# Designing a nanobody against a VbhA domain protein

The target is the antitoxin VbhA domain-containing protein from Mesorhizobium.

Target sequence: MMGKQLQQRYMRVTDEKSSFLRDVCKTLRREYGYPAGSEQAMGIANEILALFESGLTDEESLLDAYRRGKV

Starting nanobody, numbered sequentially and not by an antibody scheme: QVQLVESGGGLVQAGDSLRLSCAASGRTFSLFNMGWFRQALGKEREFVAVISASGGRTYYTDSVKGRFTISRDNAKNTVYLQMNSLKPEDTAVYYCARENFYDTDDDDIASFFAYWGQGTQVTVSS

All structures and changes in binding described here are computed, not measured.

## Around the target's Tyr10 loop

Binder Arg57 hydrogen-bonds to the backbone of target Arg12 and rests on Val13, while binder Ile109 lies against target Tyr10. What does R57S/I109P do?

Prediction: Predicted affinity falls. No reliable pose emerges, so contacts cannot explain the loss.

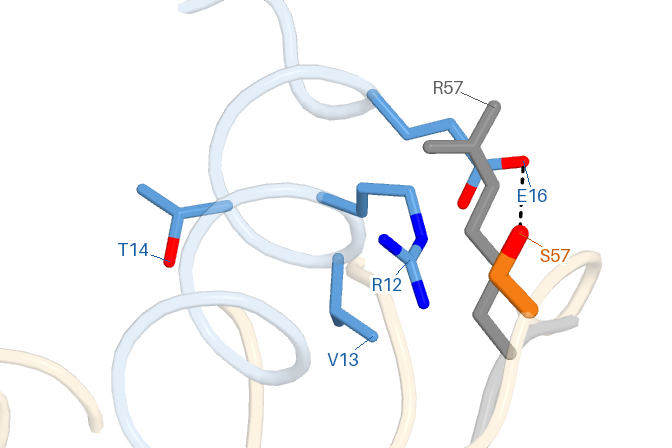
R57S near target Arg12, Val13 and Thr14, with the old side chain gray, the new one orange and target residues blue. These views use one predicted model apiece and draw its polar contacts as dashes; some don't hold up in repeat predictions, and the text doesn't count them.

Binder Asn33 hydrogen-bonds to target Tyr10 and Thr14 and, like binder Ile109, sits against that tyrosine. How does N33H/I109V fare?

Prediction: The calculation disfavors it and cannot place the binder with confidence. Histidine may be too bulky to reproduce asparagine's bonds.

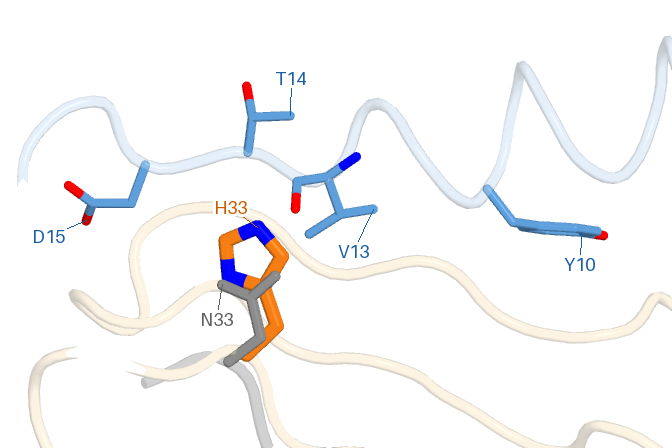
N33H beside target Tyr10, Val13 and Thr14.

Binder Phe113 also touches target Tyr10, the hydrogen-bond partner of binder Asn33. What follows from N33M/F113L?

Prediction: A predicted loss, with an uncertain pose. Removing a polar amide and an aromatic ring plausibly leaves the tyrosine less well held.

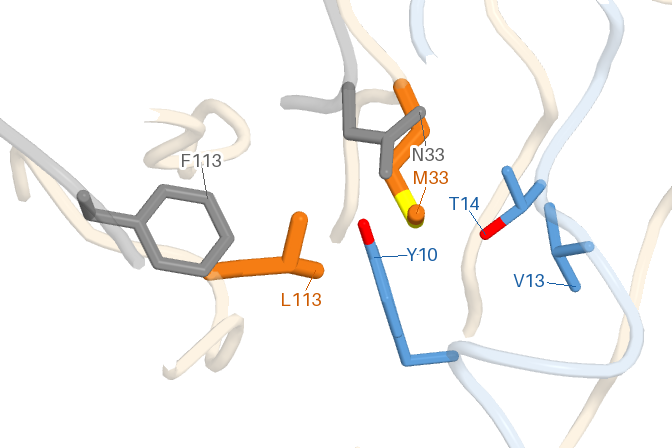
N33M/F113L with target Tyr10, Val13 and Thr14.

## The target's basic helix and neighboring loops

Binder Asn100 grazes target Arg22, Ala45 and Asn46. Binder Asp103 touches target Lys26, forms a salt bridge with Arg29 and bonds backbone to backbone with Gly37. What about N100G/D103E?

Prediction: Predicted affinity is about unchanged, and the starting design stays. Glu103 keeps the same contacts, suggesting that either acid fits, and Gly100 only brushes target Ala45.

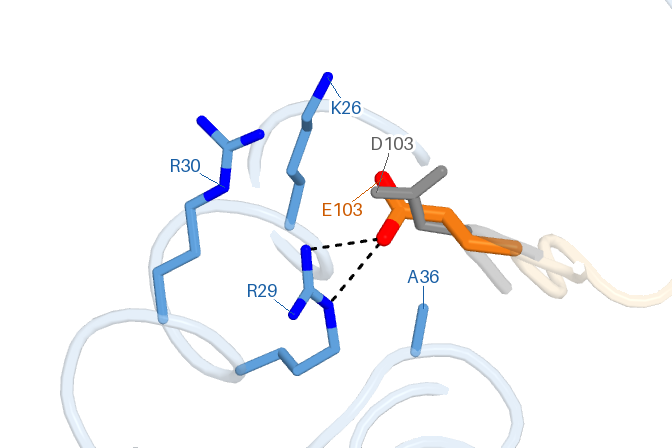
D103E near target Lys26 and Arg29.

Binder Asn33 bonds to target Tyr10 and Thr14, and binder Ile109 leans on the same tyrosine. What happens with N33M/I109V?

Prediction: Predicted affinity decreases. There is no dependable pose, though methionine's inability to replace the amide's hydrogen bonds is a possible cause.

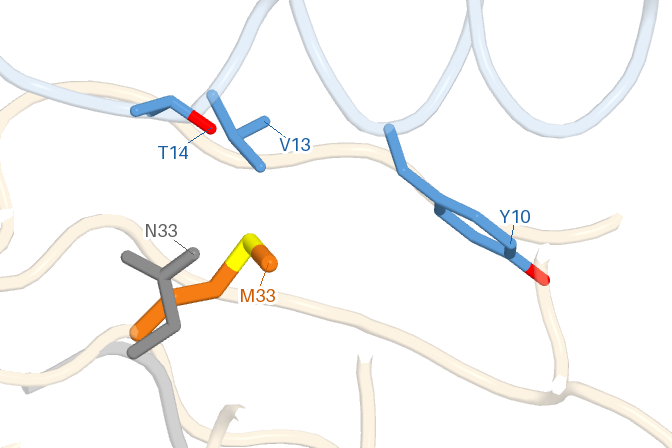
N33M beside target Tyr10, Val13 and Thr14.

Binder Arg98 scarcely reaches target Leu49, while binder Glu99 hydrogen-bonds to target Tyr10 and pairs with Arg22. How does R98I/E99N compare?

Prediction: It is disfavored by the calculation, and its placement is unresolved. Neutral asparagine cannot form the salt bridge, which may contribute.

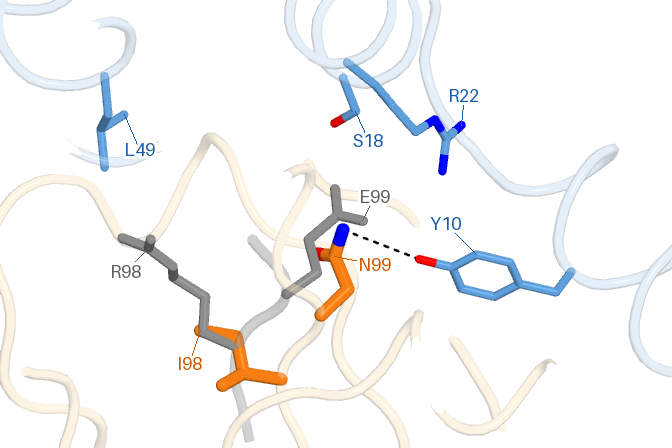
R98I/E99N with target Tyr10, Arg22 and Leu49.

Binder Arg57 contacts target Arg12 and Val13, and binder Glu99 links target Tyr10 and Arg22. What does R57S/E99V do?

Prediction: Predicted affinity falls, again without a trustworthy pose. Both variants lacking Glu99 lose, hinting that an acid suits this basic surface.

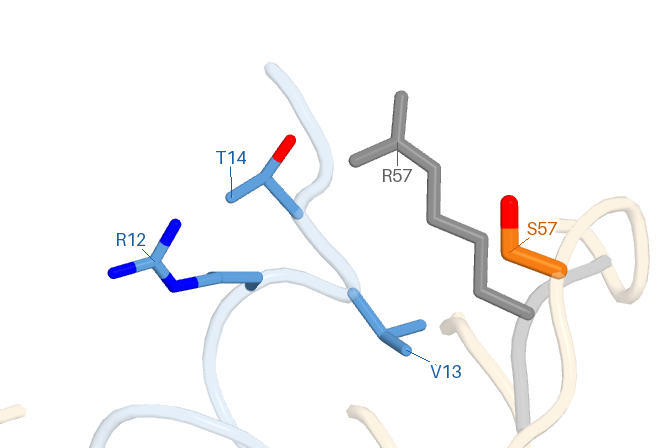
R57S near target Arg12, Val13 and Thr14.

## CDR3 across the target's helices

Binder Phe101 rests on target Leu21, and binder Phe112 on target Gln7, Tyr10 and Met11. What is the effect of F101L/F112H?

Prediction: Predicted affinity rises sharply, making this the best design so far, and both substitutions carry forward. Leu101 still meets target Leu21, now joined by binder Leu31. His112 only skims target Gln7 and Tyr10, and binder Asn33 loses its bonds to target Tyr10 and Thr14. The smaller leucine may let the binder settle against the helix, but the contacts do not fully explain the gain, and neither substitution is tested alone.

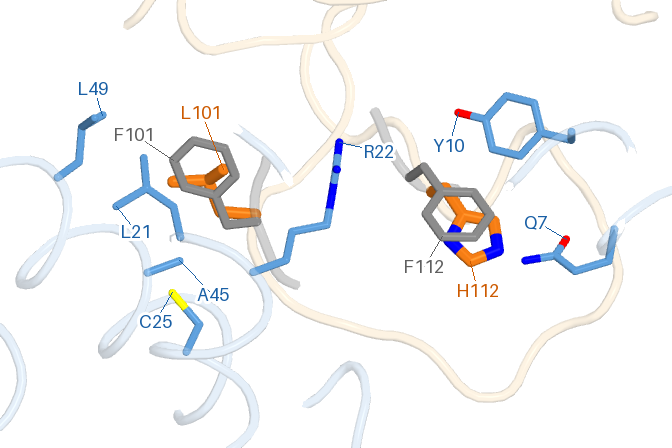
F101L/F112H with target Gln7, Tyr10, Leu21 and Arg22.

Binder Asp103 engages target Lys26, Arg29 and Gly37, while binder Asp106 now hardly meets target Gln7. How does D103F/D106T fare?

Prediction: A large predicted loss. Phe103 merely grazes target Arg22, Ala36 and Gly37, and Thr106 remains peripheral. Losing the salt bridge to target Arg29 and the backbone bond to Gly37 is the likeliest cause.

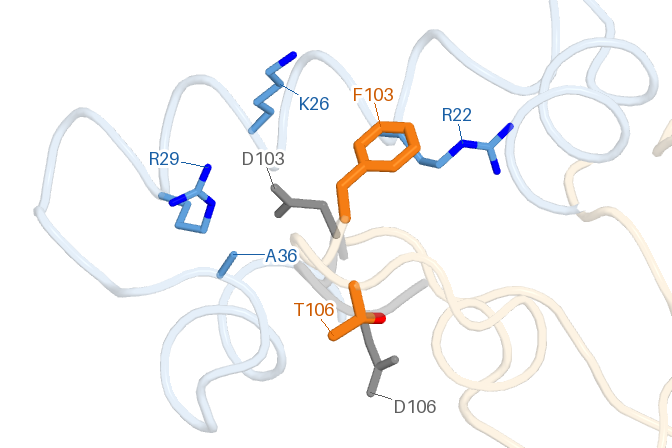
D103F/D106T near target Arg22, Lys26, Arg29 and Ala36.

## The target loop from Tyr10 to Asp15

Binder Ser52 touches target Val13 and hydrogen-bonds to Asp15, and binder Ile109 lies on target Tyr10. What comes of S52G/I109P?

Prediction: Predicted affinity increases, and both substitutions join the best design so far. Gly52 makes little contact, while Pro109 stays on target Tyr10. Binder Phe47 now reaches that tyrosine too, binder Asn33 bonds to the backbone of target Val13, and binder Arg57 moves to target Thr14. Glycine may give the target loop room to resettle, and proline may stiffen CDR3. The earlier loss with R57S/I109P therefore does not rule out proline here.

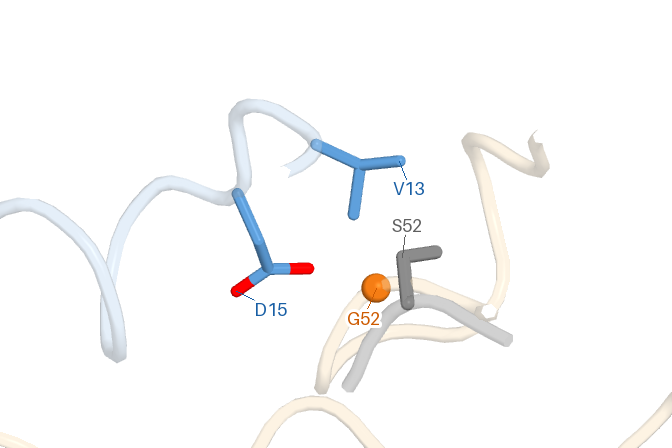
S52G beside target Val13 and Asp15.

Binder Pro109 and Phe113 both press against target Tyr10. What does P109S/F113R do?

Prediction: Predicted affinity falls steeply. Neither new residue keeps a stable target contact, the pose shifts, and binder Phe47 leaves target Tyr10. Polar replacements probably dismantle the hydrophobic seat for that ring.

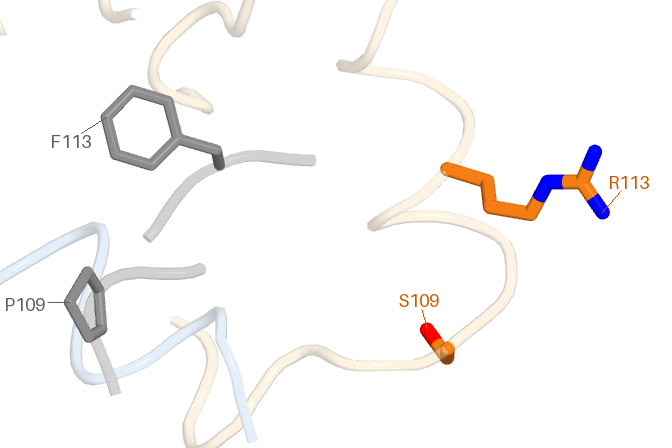
P109S/F113R, with the old binder laid onto the new pose and no target residue close enough to draw.

## The Thr14 region and CDR3's contacts

Binder Asn33 now hydrogen-bonds to target Ser18 and the Val13 backbone, while binder Tyr102 covers target Ala41, Met42 and Ala45. What about N33Y/Y102V?

Prediction: The calculation strongly disfavors it. In a shifted pose, Tyr33 rests on target Thr14 without the former bonds, and Val102 meets target Gly37, Ala41 and Met42 but not Ala45. Both lost hydrogen bonds and reduced helix coverage could contribute.

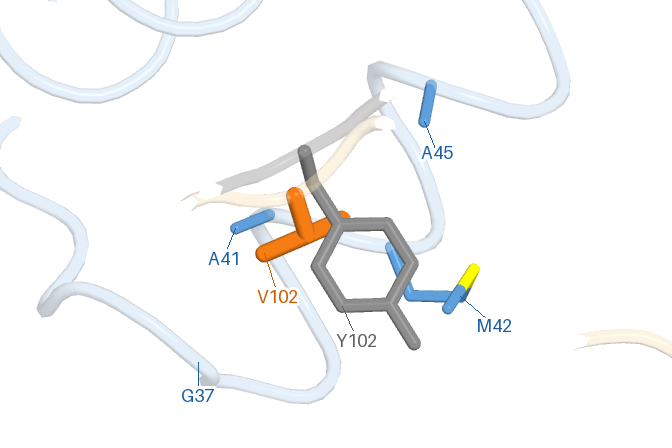
Y102V with target Gly37, Ala41, Met42 and Ala45.

Binder Arg57 leans on target Thr14, and the backbone of binder Asn100 bonds to target Arg12. How does R57S/N100D compare?

Prediction: Predicted affinity decreases greatly. Ser57 touches target Val13 and bonds to the Thr14 backbone, but Asp100 only brushes target Arg12 and Arg22. The new acid forms no salt bridge, so the lost backbone bond may go uncompensated. Shortening Arg57 may also matter, since every variant with R57S loses.

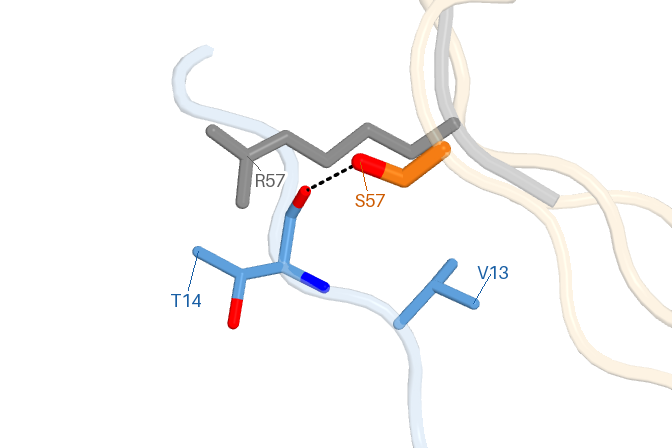
R57S beside target Val13 and Thr14.

Binder Asp105 just reaches target Ala36, and binder His112 sits against target Tyr10. What follows from D105S/H112E?

Prediction: The predicted loss is large. Ser105 stays marginal. Glu112 keeps target Tyr10 and gains a salt bridge to Arg12, but binder Glu99 loses its bridge to target Arg22. The added acid may disturb a more valuable existing pairing.

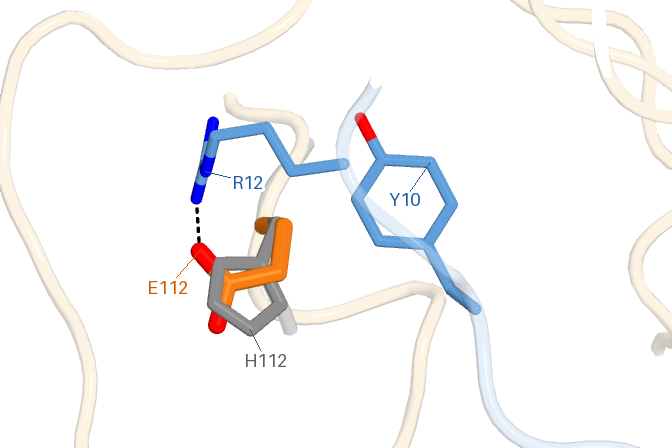
H112E with target Tyr10 and Arg12.

Binder Asn33 bonds to target Val13 and Ser18, while binder Thr104 rests on target Gly37. What happens with N33D/T104S?

Prediction: Predicted affinity drops sharply. Asp33 touches target Thr14 without those bonds, Ser104 hardly meets target Gly37, and binder Ala53 loses its backbone bond to target Asp15. Aspartate lacks asparagine's hydrogen-bond donor and may repel that nearby target acid.

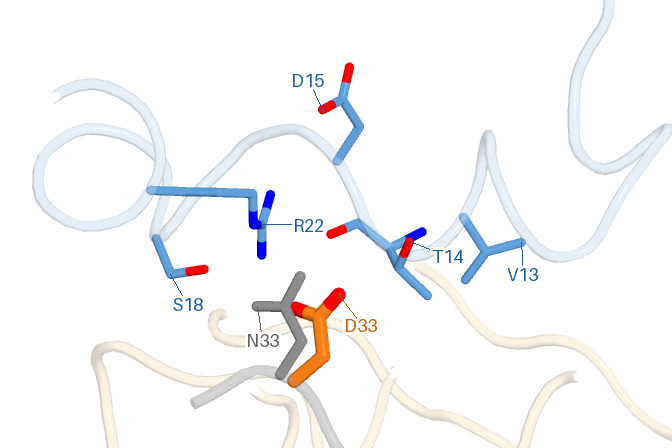
N33D among target Val13, Thr14, Asp15 and Ser18.

## Around Tyr10 and the Leu49 helix

Binder Ile51 makes only glancing contact with target Val13, and binder Phe113 lies against target Tyr10. How does I51F/F113M fare?

Prediction: It is heavily disfavored by the calculation. No reliable pose shows why, though crowding within the nanobody or loss of an aromatic partner for the tyrosine is conceivable.

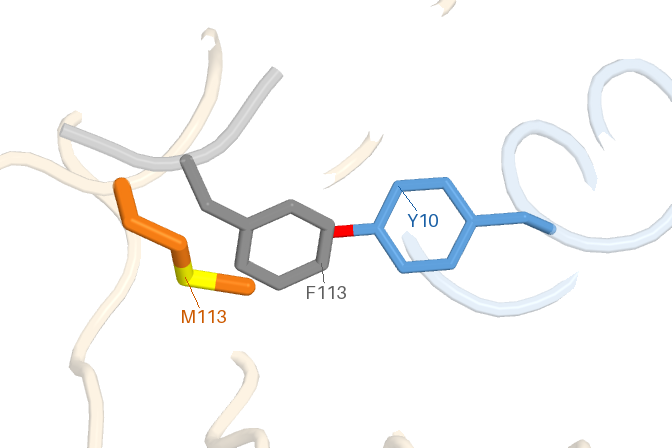
F113M beside target Tyr10.

Binder Thr28 touches target Leu49 and Glu53, and binder His112 touches target Tyr10. What does T28N/H112K do?

Prediction: Predicted affinity decreases. Asn28 keeps target Leu49 and hydrogen-bonds to Glu53, and Lys112 stays on target Tyr10. However, binder Asn33 loses its bond to target Val13, and binder Asp107 its salt bridge to target Arg9. Lysine's charge may unsettle this arginine-bearing loop.

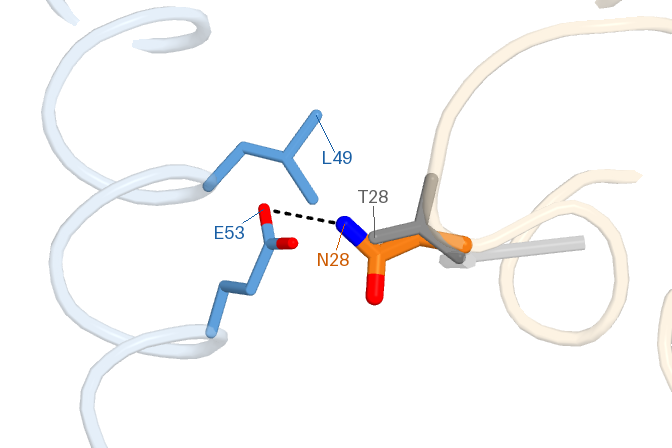
T28N with target Leu49 and Glu53.

## The whole interface

The best design overall carries S52G/F101L/I109P/F112H, with a large predicted gain over the start and a confidently modelled interface.

Final sequence: QVQLVESGGGLVQAGDSLRLSCAASGRTFSLFNMGWFRQALGKEREFVAVIGASGGRTYYTDSVKGRFTISRDNAKNTVYLQMNSLKPEDTAVYYCARENLYDTDDDDPASHFAYWGQGTQVTVSS

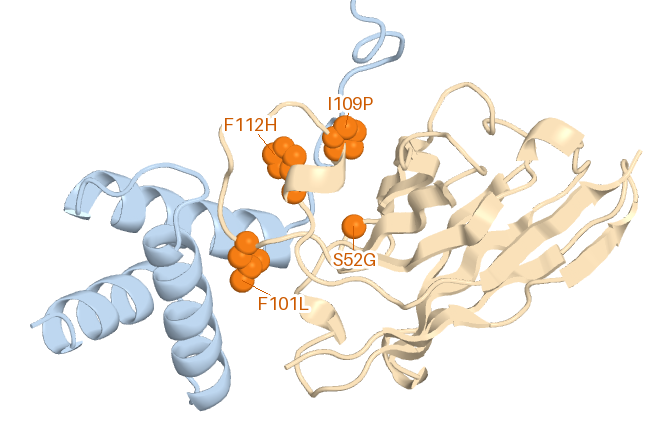
The final complex, with the target pale blue, the binder pale orange and side chains that differ from the start as orange spheres.

The predictions favor a binder that surrounds target Tyr10 with rings: Phe47, Pro109, His112 and Phe113. Along the helices they favor hydrophobic cover, with binder Leu31 and Leu101 on target Leu21, binder Phe32 on target Leu49, and binder Tyr102 over target Ala41, Met42 and Ala45.

They also favor acids facing the target's arginines: binder Glu99 for Arg12 and Arg22, binder Asp107 for Arg9, and aspartate, or probably glutamate, at binder position 103 for Arg29. Beside the target loop, the favored arrangement has a small neutral amide at binder position 33, glycine at 52 and arginine at 57, with binder Ala53 and Ser54 bonding to target Asp15.

The calculations argue against replacing binder Asn33, Arg57, Glu99 or Phe113, removing the acid at 103, or placing either charge at 112. Because substitutions come in pairs, these single-position preferences remain inferences. An added salt bridge or hydrogen bond is no assurance of a predicted gain when established contacts are lost elsewhere.